Sequence edits to a nanobody against a NUDIX hydrolase

The target is a NUDIX hydrolase from Pseudomonadota, possibly a single domain of the protein: MAGVEVDPQMKEISNVILMRDNKILLGLRSADRATFPGCWAVPGGHLEPGETAEEAALREMQEELGVSVGNLSVLEPIALEADNQSILFHMFTATQWQGGEPLIQNEEHSKIHWFSITEACVLENLALEGYRKCFSALTED

The starting binder is a nanobody, with residues numbered sequentially along the chain: EVQLVESGGGLVQAGESLRLSCAASGSSSEFDYMGWYRQPPGKQREGVAAIIGKGKIFYAESVKGRFAISKANAKNTVYLQMNSLRPEDTAVYYCKVSLGFNSYWGQGTQVTVSS

This is the structural model for those sequences.
Amino acid sequence: MAGVEVDPQMKEISNVILMRDNKILLGLRSADRATFPGCWAVPGGHLEPGETAEEAALREMQEELGVSVGNLSVLEPIALEADNQSILFHMFTATQWQGGEPLIQNEEHSKIHWFSITEACVLENLALEGYRKCFSALTED
Amino acid sequence: EVQLVESGGGLVQAGESLRLSCAASGSSSEFDYMGWYRQPPGKQREGVAAIIGKGKIFYAESVKGRFAISKANAKNTVYLQMNSLRPEDTAVYYCKVSLGFNSYWGQGTQVTVSS
């Protein structure tokens, strides 16, 4: 057995938490999205066939925010069971990128905002409750 | 199945203190998130304080230094000590707990701070 077997119904998503000045960047999902409309989410998207989680993370940052991320740090993934689907969110952080200020490049988000980690942890409308534990781990004790 | 019982609200004068409590029942596991939100009159509900994961504590800037959140794990109970209350703290306060990806809300308790 070569590594972890993937359920054929499992979806995989890569998310990147861009970090700057002790803040993290979240996107407000557009009101017309099929999932989590109007919720703050970590930017990212689905893996394409044949992509690794890291490759998808880099591609999504370019597509969604127009930035080329230099280094990714791996965080604990978030696993969600919903509607007879398993979804695995590969979570990354990045503190360095090229391409200037991250800016919305498509209609998937209506806006982006830099939150302090404390603010992000207590937002009512986060797309995933699992984000809170993830964000809380980014602060110093 | 998870049920939340909130208590401790009421009417107080500015500068006074209140202590809210929220007891959660119907779960044998510890919650990953226990916290408080509030909805001021005519405004959107906002986060106030939370205990997340292995006990990391977070506060909204508007209450930092005045409010203190704590929990009693043996009773699955979260508390909010509210000191130096201001009229701006007037709101319905809701407790929220989460286990995994499920979240549960209390029905709310009114806190009114008169000047």
């Amino acid at each position: 057995m070569a590594g972890v077997e993937v359920d054929p119904q499992m979806k995989e998503i890569s998310n990147v938490i861009l970090m700057r000045d002790n803040k993290i960047l979240l996107g407000l999902r557009s009101a017309d999205r099929a999932t989590f409309p109007g919720c703050w989410a970590v930017p990212g998207g689905h893996l394409e066939p044949g992509e690794t989680a890291e490759e998808a993370a880099l591609r999504e940052m370019q597509e969604e925010l127009g930035v080329s991320v230099g280094n990714l740090s791996v965080l604990e993934p978030i696993a969600l069971e919903a509607d007879n689907q398993s979804i695995l969110f590969h979570m990354f952080t990045a503190t360095q990128w090229q391409g200037g200020e991250p800016l919305i490049q498509n209609e998937e988000h209506s806006k982006i905002h830099w939150f302090s980690i404390t603010e992000a942890c207590v937002l009512e409308n986060l797309a995933l409750e699992g984000y809170r534990k993830c964000f809380s781990a980014l602060t110093e004790d | 199945e998870v049920q939340l019982v909130e208590s401790g609200g009421g009417l107080v004068q500015a500068g006074e203190s209140l202590r809210l409590s929220c007891a959660a029942s119907g779960s044998s596991s510890e919650f990953d998130y226990m916290g408080w939100y509030r909805q001021p009159p005519g405004k959107q509900r906002e986060g106030v304080a939370a205990i997340i994961g292995k006990g990391k504590i977070f506060y909204a800037e508007s209450v930092k230094g005045r409010f203190a959140i704590s929990k009693a794990n043996a009773k699955n109970t979260v508390y909010l000590q509210m000191n130096s209350l201001r009229p701006e703290d007037t709101a319905v306060y809701y407790c929220k707990v989460s286990l995994g990806f499920n979240s549960y809300w209390g029905q709310g308790t009114q806190v009114t701070v008169s000047s």

Every structure and effect reported here comes from computational prediction, not from measurement.

The first candidate changes the binder's isoleucine 52 to glutamine in CDR2 and lysine 96 to tryptophan in CDR3. This form is predicted to grip the target less tightly than the starting design, which remains the current lead. Neither version can be placed reliably on the target, so contacts cannot explain the loss or assign it to one edit.

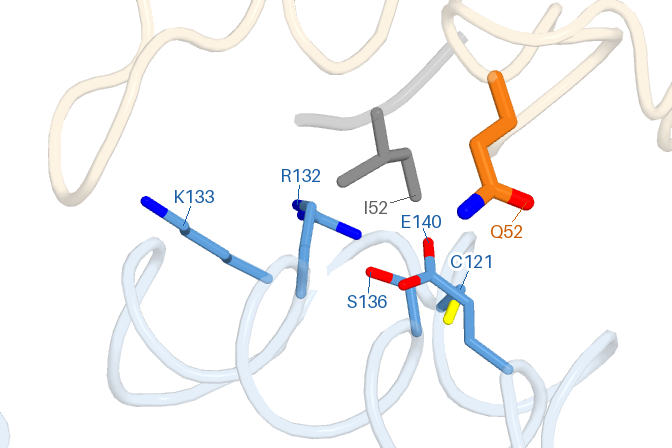
Isoleucine 52 to glutamine, with the old side chain in gray, the new one in orange, and target residues Cys121, Arg132, Lys133, Ser136 and Glu140 in blue. In every panel, a dashed line is a polar contact in that particular model; only those that persist from model to model count as bonds in the text.

The second candidate pairs isoleucine 52 to serine with phenylalanine 101 to lysine in CDR3, and the predicted effect on binding is unfavorable. Two hydrophobic side chains give way to a small polar one and a positive one, and the binder's position stays uncertain.

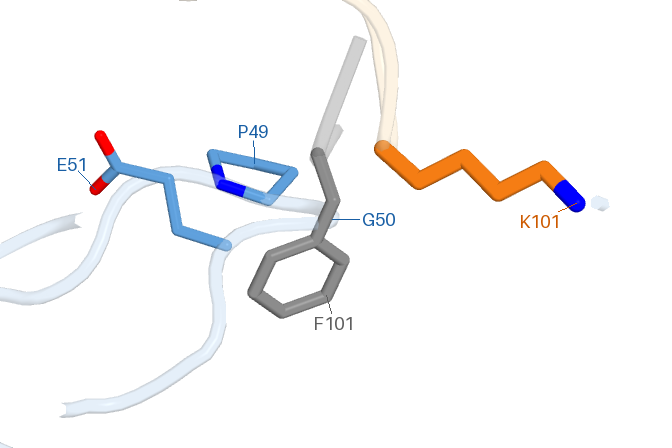
Phenylalanine 101 to lysine beside target Pro49, Gly50 and Glu51, with the old binder laid onto the new pose.

With isoleucine 52 to tyrosine and tyrosine 59 to alanine, both in CDR2, the binder is expected to underperform the current lead. The loop gains an aromatic ring at one position and loses one at another, without settling on a binding site.

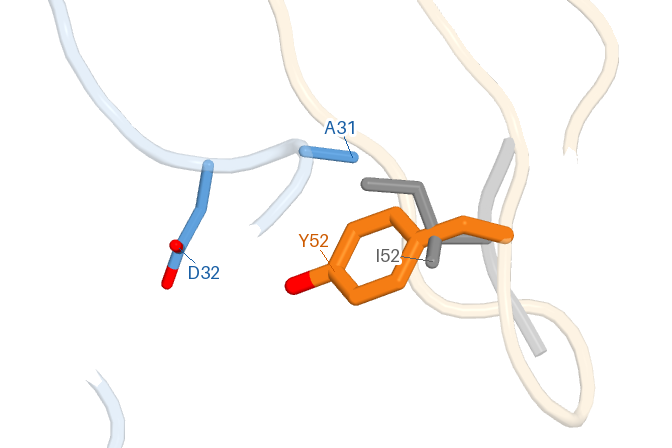
Isoleucine 52 to tyrosine beside target Ala31 and Asp32, with the old binder superimposed on the new pose.

As a result of aspartate 32 to tyrosine in CDR1, predicted affinity is lost. The edit trades a negative charge for a bulky neutral ring, but the models are too uncertain to show which change matters.

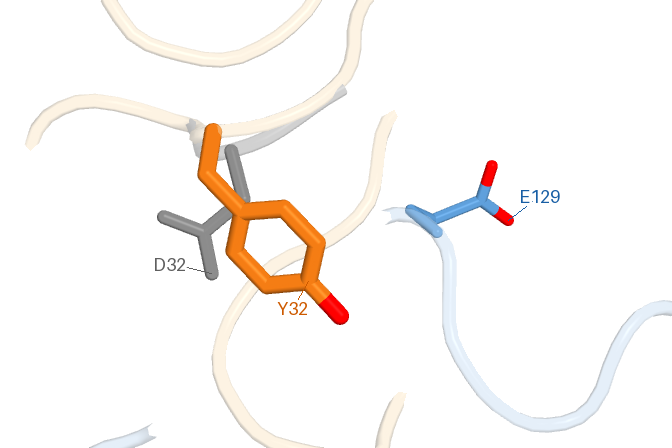
Aspartate 32 to tyrosine near target Glu129, with the old binder laid onto the new pose.

In the candidate combining tyrosine 33 to lysine in CDR1 with phenylalanine 101 to leucine, the modelled interaction is weakened. Both edits remove aromatic rings, and the first adds a positive charge. No dependable contacts are available to tell their effects apart.

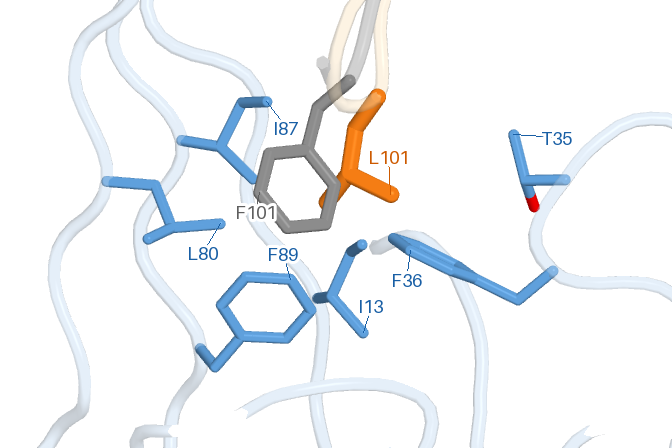
Phenylalanine 101 to leucine among target Ile13, Phe36, Leu80, Ile87 and Phe89, with the old binder overlaid on the new pose.

The form carrying isoleucine 52 to serine alone is predicted to hold the target less tightly, again without a well-defined complex. Glutamine, tyrosine and serine have now each appeared here in a poorer candidate. This suggests that the branched hydrocarbon side chain is useful, although only serine is tested in isolation.

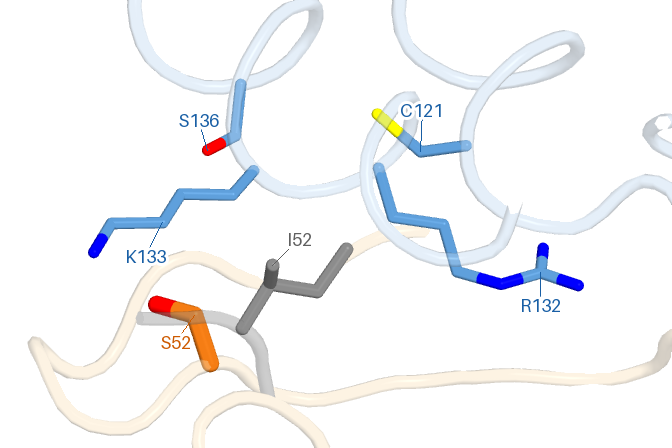
Isoleucine 52 to serine, with target Cys121, Arg132, Lys133 and Ser136.

Lysine 56 to arginine in CDR2 is evaluated next, and the computed effect on binding is unfavorable. The positive charge is kept, now on a broader, flatter group. With the binder's placement still unresolved, the cause of the loss is unclear.

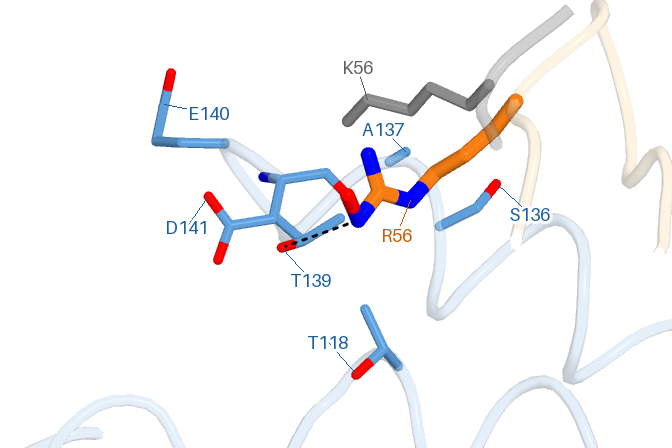
Lysine 56 to arginine, with target residues including Ser136, Thr139, Glu140 and Asp141.

With tyrosine 59 to asparagine, the binder is expected to outbind the current lead by a wide margin. It adopts a well-defined position for the first time, in which Asn59 only grazes target Thr118. So slight a contact is unlikely to supply the gain, and a plausible inference is that the large tyrosine ring obstructs this arrangement. Alanine also removed the ring earlier, but the accompanying edit at position 52 may have masked any benefit. This candidate becomes the current lead, and Asn59 is carried forward.

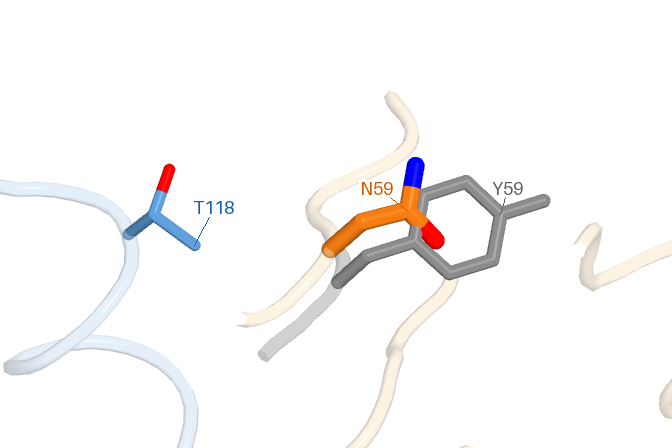
Tyrosine 59 to asparagine, with target Thr118.

As a result of phenylalanine 58 to tyrosine in CDR2, much of the predicted affinity is lost. In the current lead, Phe58 rests against target Thr118, Cys121 and Ser136, all in helices. With tyrosine, the binder no longer has a reliable placement. The only addition is a hydroxyl group, which this version of the interface appears unable to accommodate, though no new contacts are available to show why. Phe58 is retained.

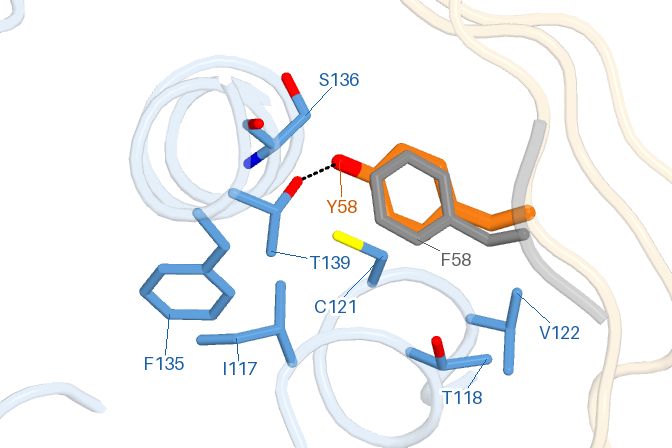
Phenylalanine 58 to tyrosine, with target residues including Thr118, Cys121, Phe135 and Ser136.

In the phenylalanine 101 to glutamate candidate, the modelled interaction is strengthened. Phe101 lies against a hydrophobic stretch of the target, Ile78, Ala79 and Leu80. Glu101 keeps the contact with Leu80, reaches target Leu128 and Glu129, and hydrogen bonds to the backbone of Glu129 and Gly130. The binder's Ser103 also gains a hydrogen bond to Glu129.

An acid beside a target glutamate might seem a poor match. However, Glu129 and Gly130 lie at the start of a helix, where exposed backbone NH groups commonly accept a carboxylate as a partner, and this probably accounts for the gain. Glu101 joins Asn59 in the current lead.

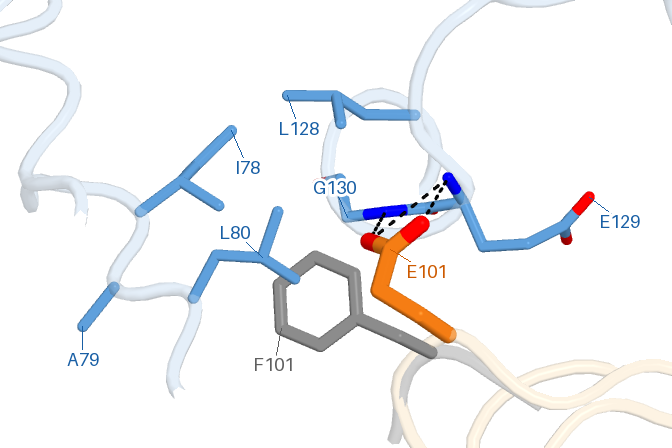
Phenylalanine 101 to glutamate, with target Ile78, Ala79, Leu80, Leu128, Glu129 and Gly130.

The form with tyrosine 33 to threonine in CDR1 and serine 98 to alanine in CDR3 is predicted to grip the target more tightly. Thr33 sits against target Arg132, as the tyrosine does. Ala98 gives up the serine's hydrogen bond to target Glu129 but stays in contact with that residue, and the binder's Asp32 gains a salt bridge to target Lys133. The smaller side chains may let CDR1 settle where this charge pair can form, although neither edit can be credited separately. Both are carried into the current lead.

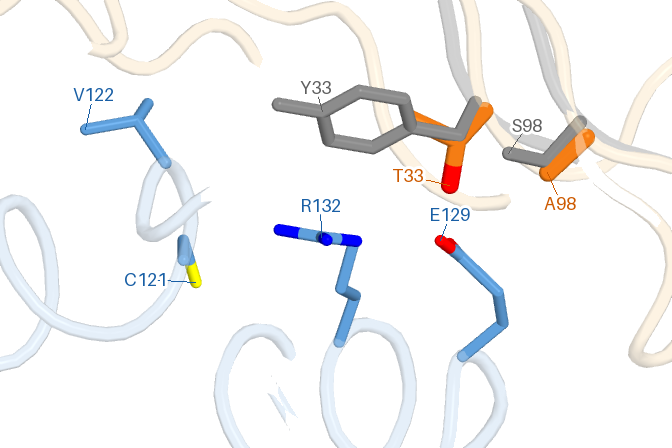
Tyrosine 33 to threonine and serine 98 to alanine, with target Cys121, Val122, Glu129 and Arg132.

Phenylalanine 58 to aspartate and alanine 98 to leucine are evaluated together, and the predicted effect on binding is strongly unfavorable. In the current lead, Phe58 covers target Thr118, Cys121, Ser136 and Thr139, while Ala98 fits against Glu129. The edited binder loses its defined position. Aspartate would put a short, charged group on an uncharged patch, and leucine may be too large for the space beside Glu129. Either could be responsible, and neither is kept.

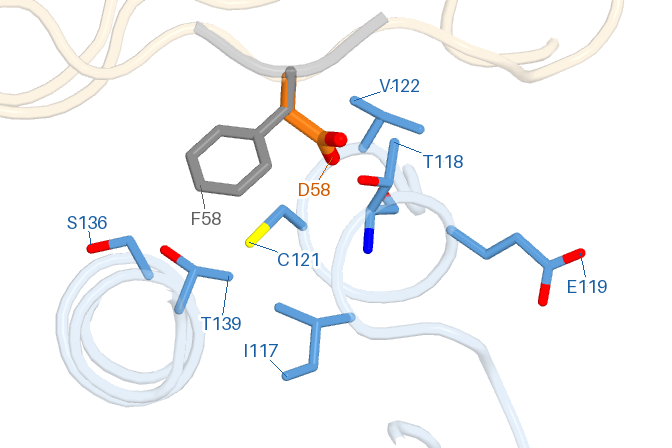
Phenylalanine 58 to aspartate near target Thr118, Glu119, Cys121, Ser136 and Thr139, with the variant laid onto the earlier design's pose.

With threonine 33 to serine and glutamate 101 to serine, the binder is expected to fall short of the current lead. Ser33 only brushes target Glu129 and Arg132, whereas threonine packs against the arginine. Ser101 loses the backbone hydrogen bonds and keeps just a marginal contact with target Leu80. The binder's framework residue Trp105 also loses its contact with target Glu124. Both serines seem too small to fill their sites, but their shares of the loss cannot be separated.

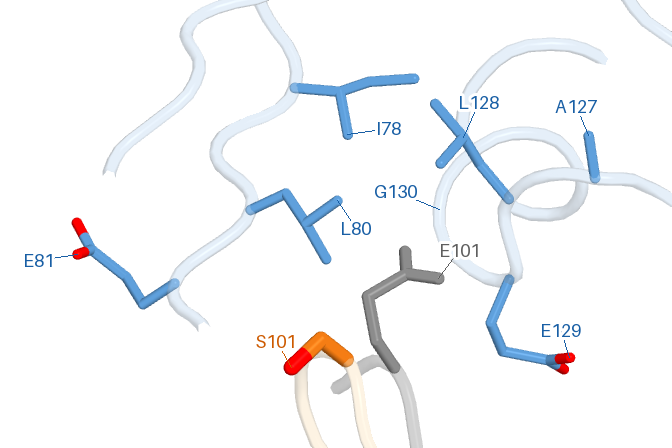
Glutamate 101 to serine, with target residues including Leu80, Leu128, Glu129 and Gly130.

As a result of glutamate 101 to alanine alone, predicted affinity falls. Alanine scarcely reaches target Leu80 and Glu129, and its methyl group cannot hydrogen bond to the backbone of Glu129 or Gly130. This candidate isolates the glutamate side chain and supports the inference that its reach and carboxylate matter. Glu101 stays.

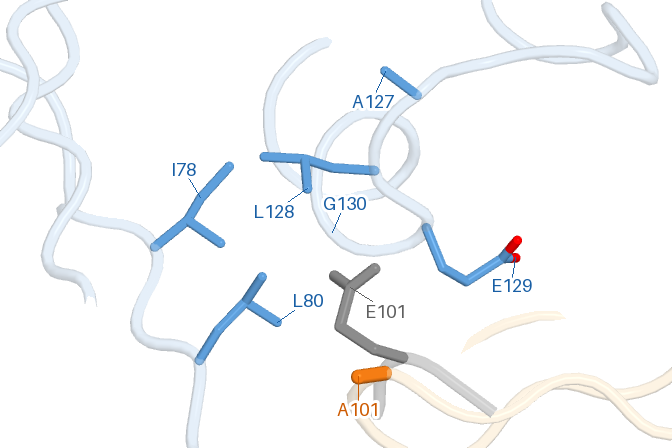
Glutamate 101 to alanine, with target Ile78, Leu80, Ala127, Leu128, Glu129 and Gly130.

When phenylalanine 58 to tyrosine is made again, now on the current lead, the modelled interaction is preserved. The ring still lies on target Thr118, Cys121 and Ser136, and the tyrosine forms hydrogen bonds to Ser136 and Thr139. Meanwhile, the binder's Lys56 loses its own hydrogen bond to Thr139, and its Arg45 loses packing against target Glu124, so gains and losses may cancel.

The same edit was very costly before Thr33, Ala98 and Glu101 were present, which suggests that a better-anchored interface can absorb the hydroxyl. It offers no clear advantage, and Phe58 remains.

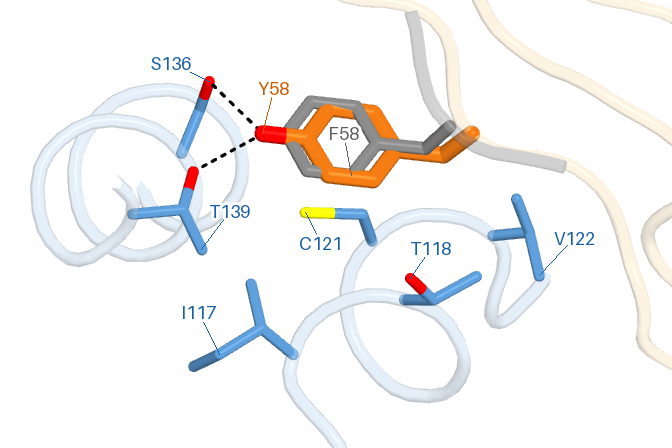
Phenylalanine 58 to tyrosine, with target Ile117, Thr118, Cys121, Val122, Ser136 and Thr139.

The asparagine 59 to aspartate form is predicted to grip the target about as tightly as the current lead. Both side chains make only glancing contact with target Thr118, and a new contact between binder Lys56 and target Asp141 brings no evident benefit. Tolerance of a charged residue of similar size fits the idea that position 59 mainly needs to stay out of the way. Asn59 is kept.

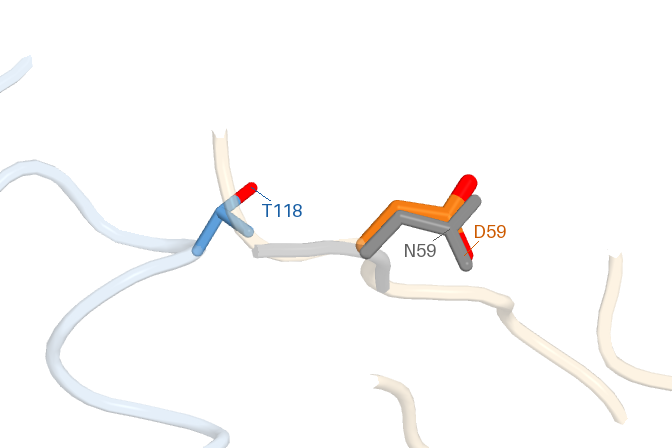
Asparagine 59 to aspartate, with target Thr118.

Serine 29 to glycine in CDR1 is evaluated alongside phenylalanine 58 to tyrosine, and the computed effect on binding is neutral. Position 29 has no consistent contact with the target in either form. Tyr58 again keeps most of the ring's packing and hydrogen bonds to target Ser136 and Thr139. The binder's Lys56 shifts its packing from Ser136 to Asp141, its Tyr37 loses a hydrogen bond to target Arg132, and its Trp105 loses contact with target Glu124. The contacts appear to be redistributed without net gain, and neither edit is adopted.

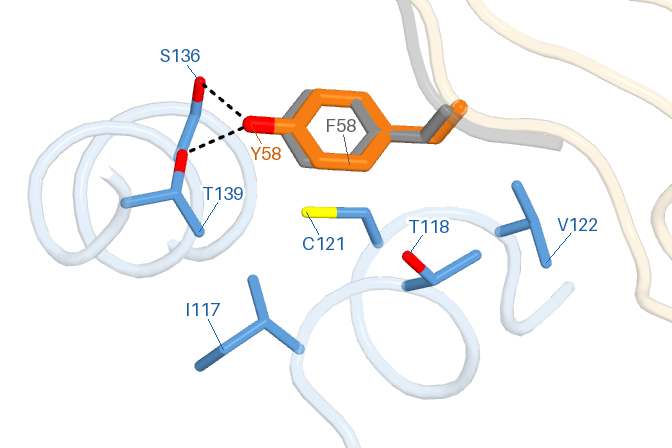
Phenylalanine 58 to tyrosine, with target residues including Thr118, Cys121, Ser136 and Thr139.

With asparagine 102 to valine in CDR3, the binder is expected to track the current lead closely. Neither the polar amide nor the hydrophobic valine engages the target steadily, which probably explains the tolerance. The hydrogen bond from binder Tyr37 to target Arg132 disappears without an evident penalty. The current lead is unchanged.

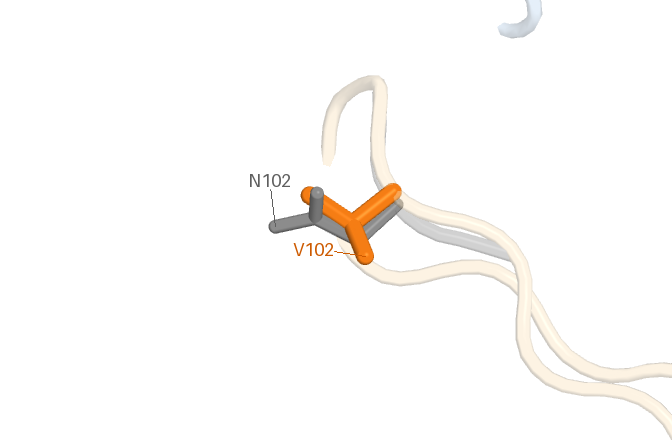
Asparagine 102 to valine, with no target residue close enough to be drawn.

The best design overall carries tyrosine 33 to threonine, tyrosine 59 to asparagine, serine 98 to alanine and phenylalanine 101 to glutamate. Its interface is modelled with confidence, and it is predicted to bind far better than the starting design.

Its sequence is: EVQLVESGGGLVQAGESLRLSCAASGSSSEFDTMGWYRQPPGKQREGVAAIIGKGKIFNAESVKGRFAISKANAKNTVYLQMNSLRPEDTAVYYCKVALGENSYWGQGTQVTVSS

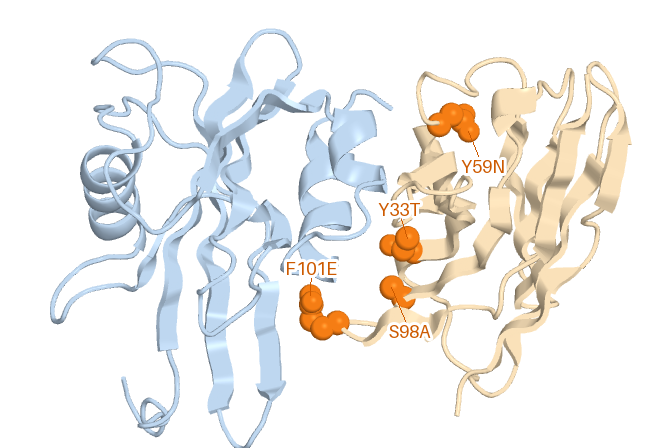
The whole final complex, with the target in pale blue, the binder in pale orange, and the side chains that differ from the start as orange spheres.

The predictions favor a binder that covers the target's helical surface around Thr118, Cys121 and Ser136 with hydrophobic CDR2 side chains. Ile52 lies against target Cys121, Arg132, Lys133 and Ser136, and every candidate replacing it fares worse, although all were made before a reliable pose emerged. Position 58 suits an aromatic ring, with phenylalanine the safer choice because tolerance of tyrosine depends on the rest of the binder. Its neighbor at 59 does best with a compact residue such as asparagine or aspartate.

In CDR3, the predictions favor glutamate at 101, long enough to reach the target backbone at Glu129 and Gly130. The binder's Lys96, Ala98 and Ser103 surround target Glu129 through a salt bridge, packing and a hydrogen bond respectively, though Lys96 also lies near the like charge of target Arg132. Threonine at 33 and alanine at 98 are favored as a pair. Complementary charges complete the interface, with binder Asp32, Arg45 and Lys56 meeting target Lys133, Glu124 and Asp141 respectively, while framework Tyr37 and Trp105 also rest against Glu124.

The predictions argue against tyrosine at 32 or 59, serine at 52, arginine at 56, a short side chain at 101, and the combination of aspartate at 58 with leucine at 98. Positions 29 and 102 make no lasting contact with the target, and the edits tried there bring no predicted gain.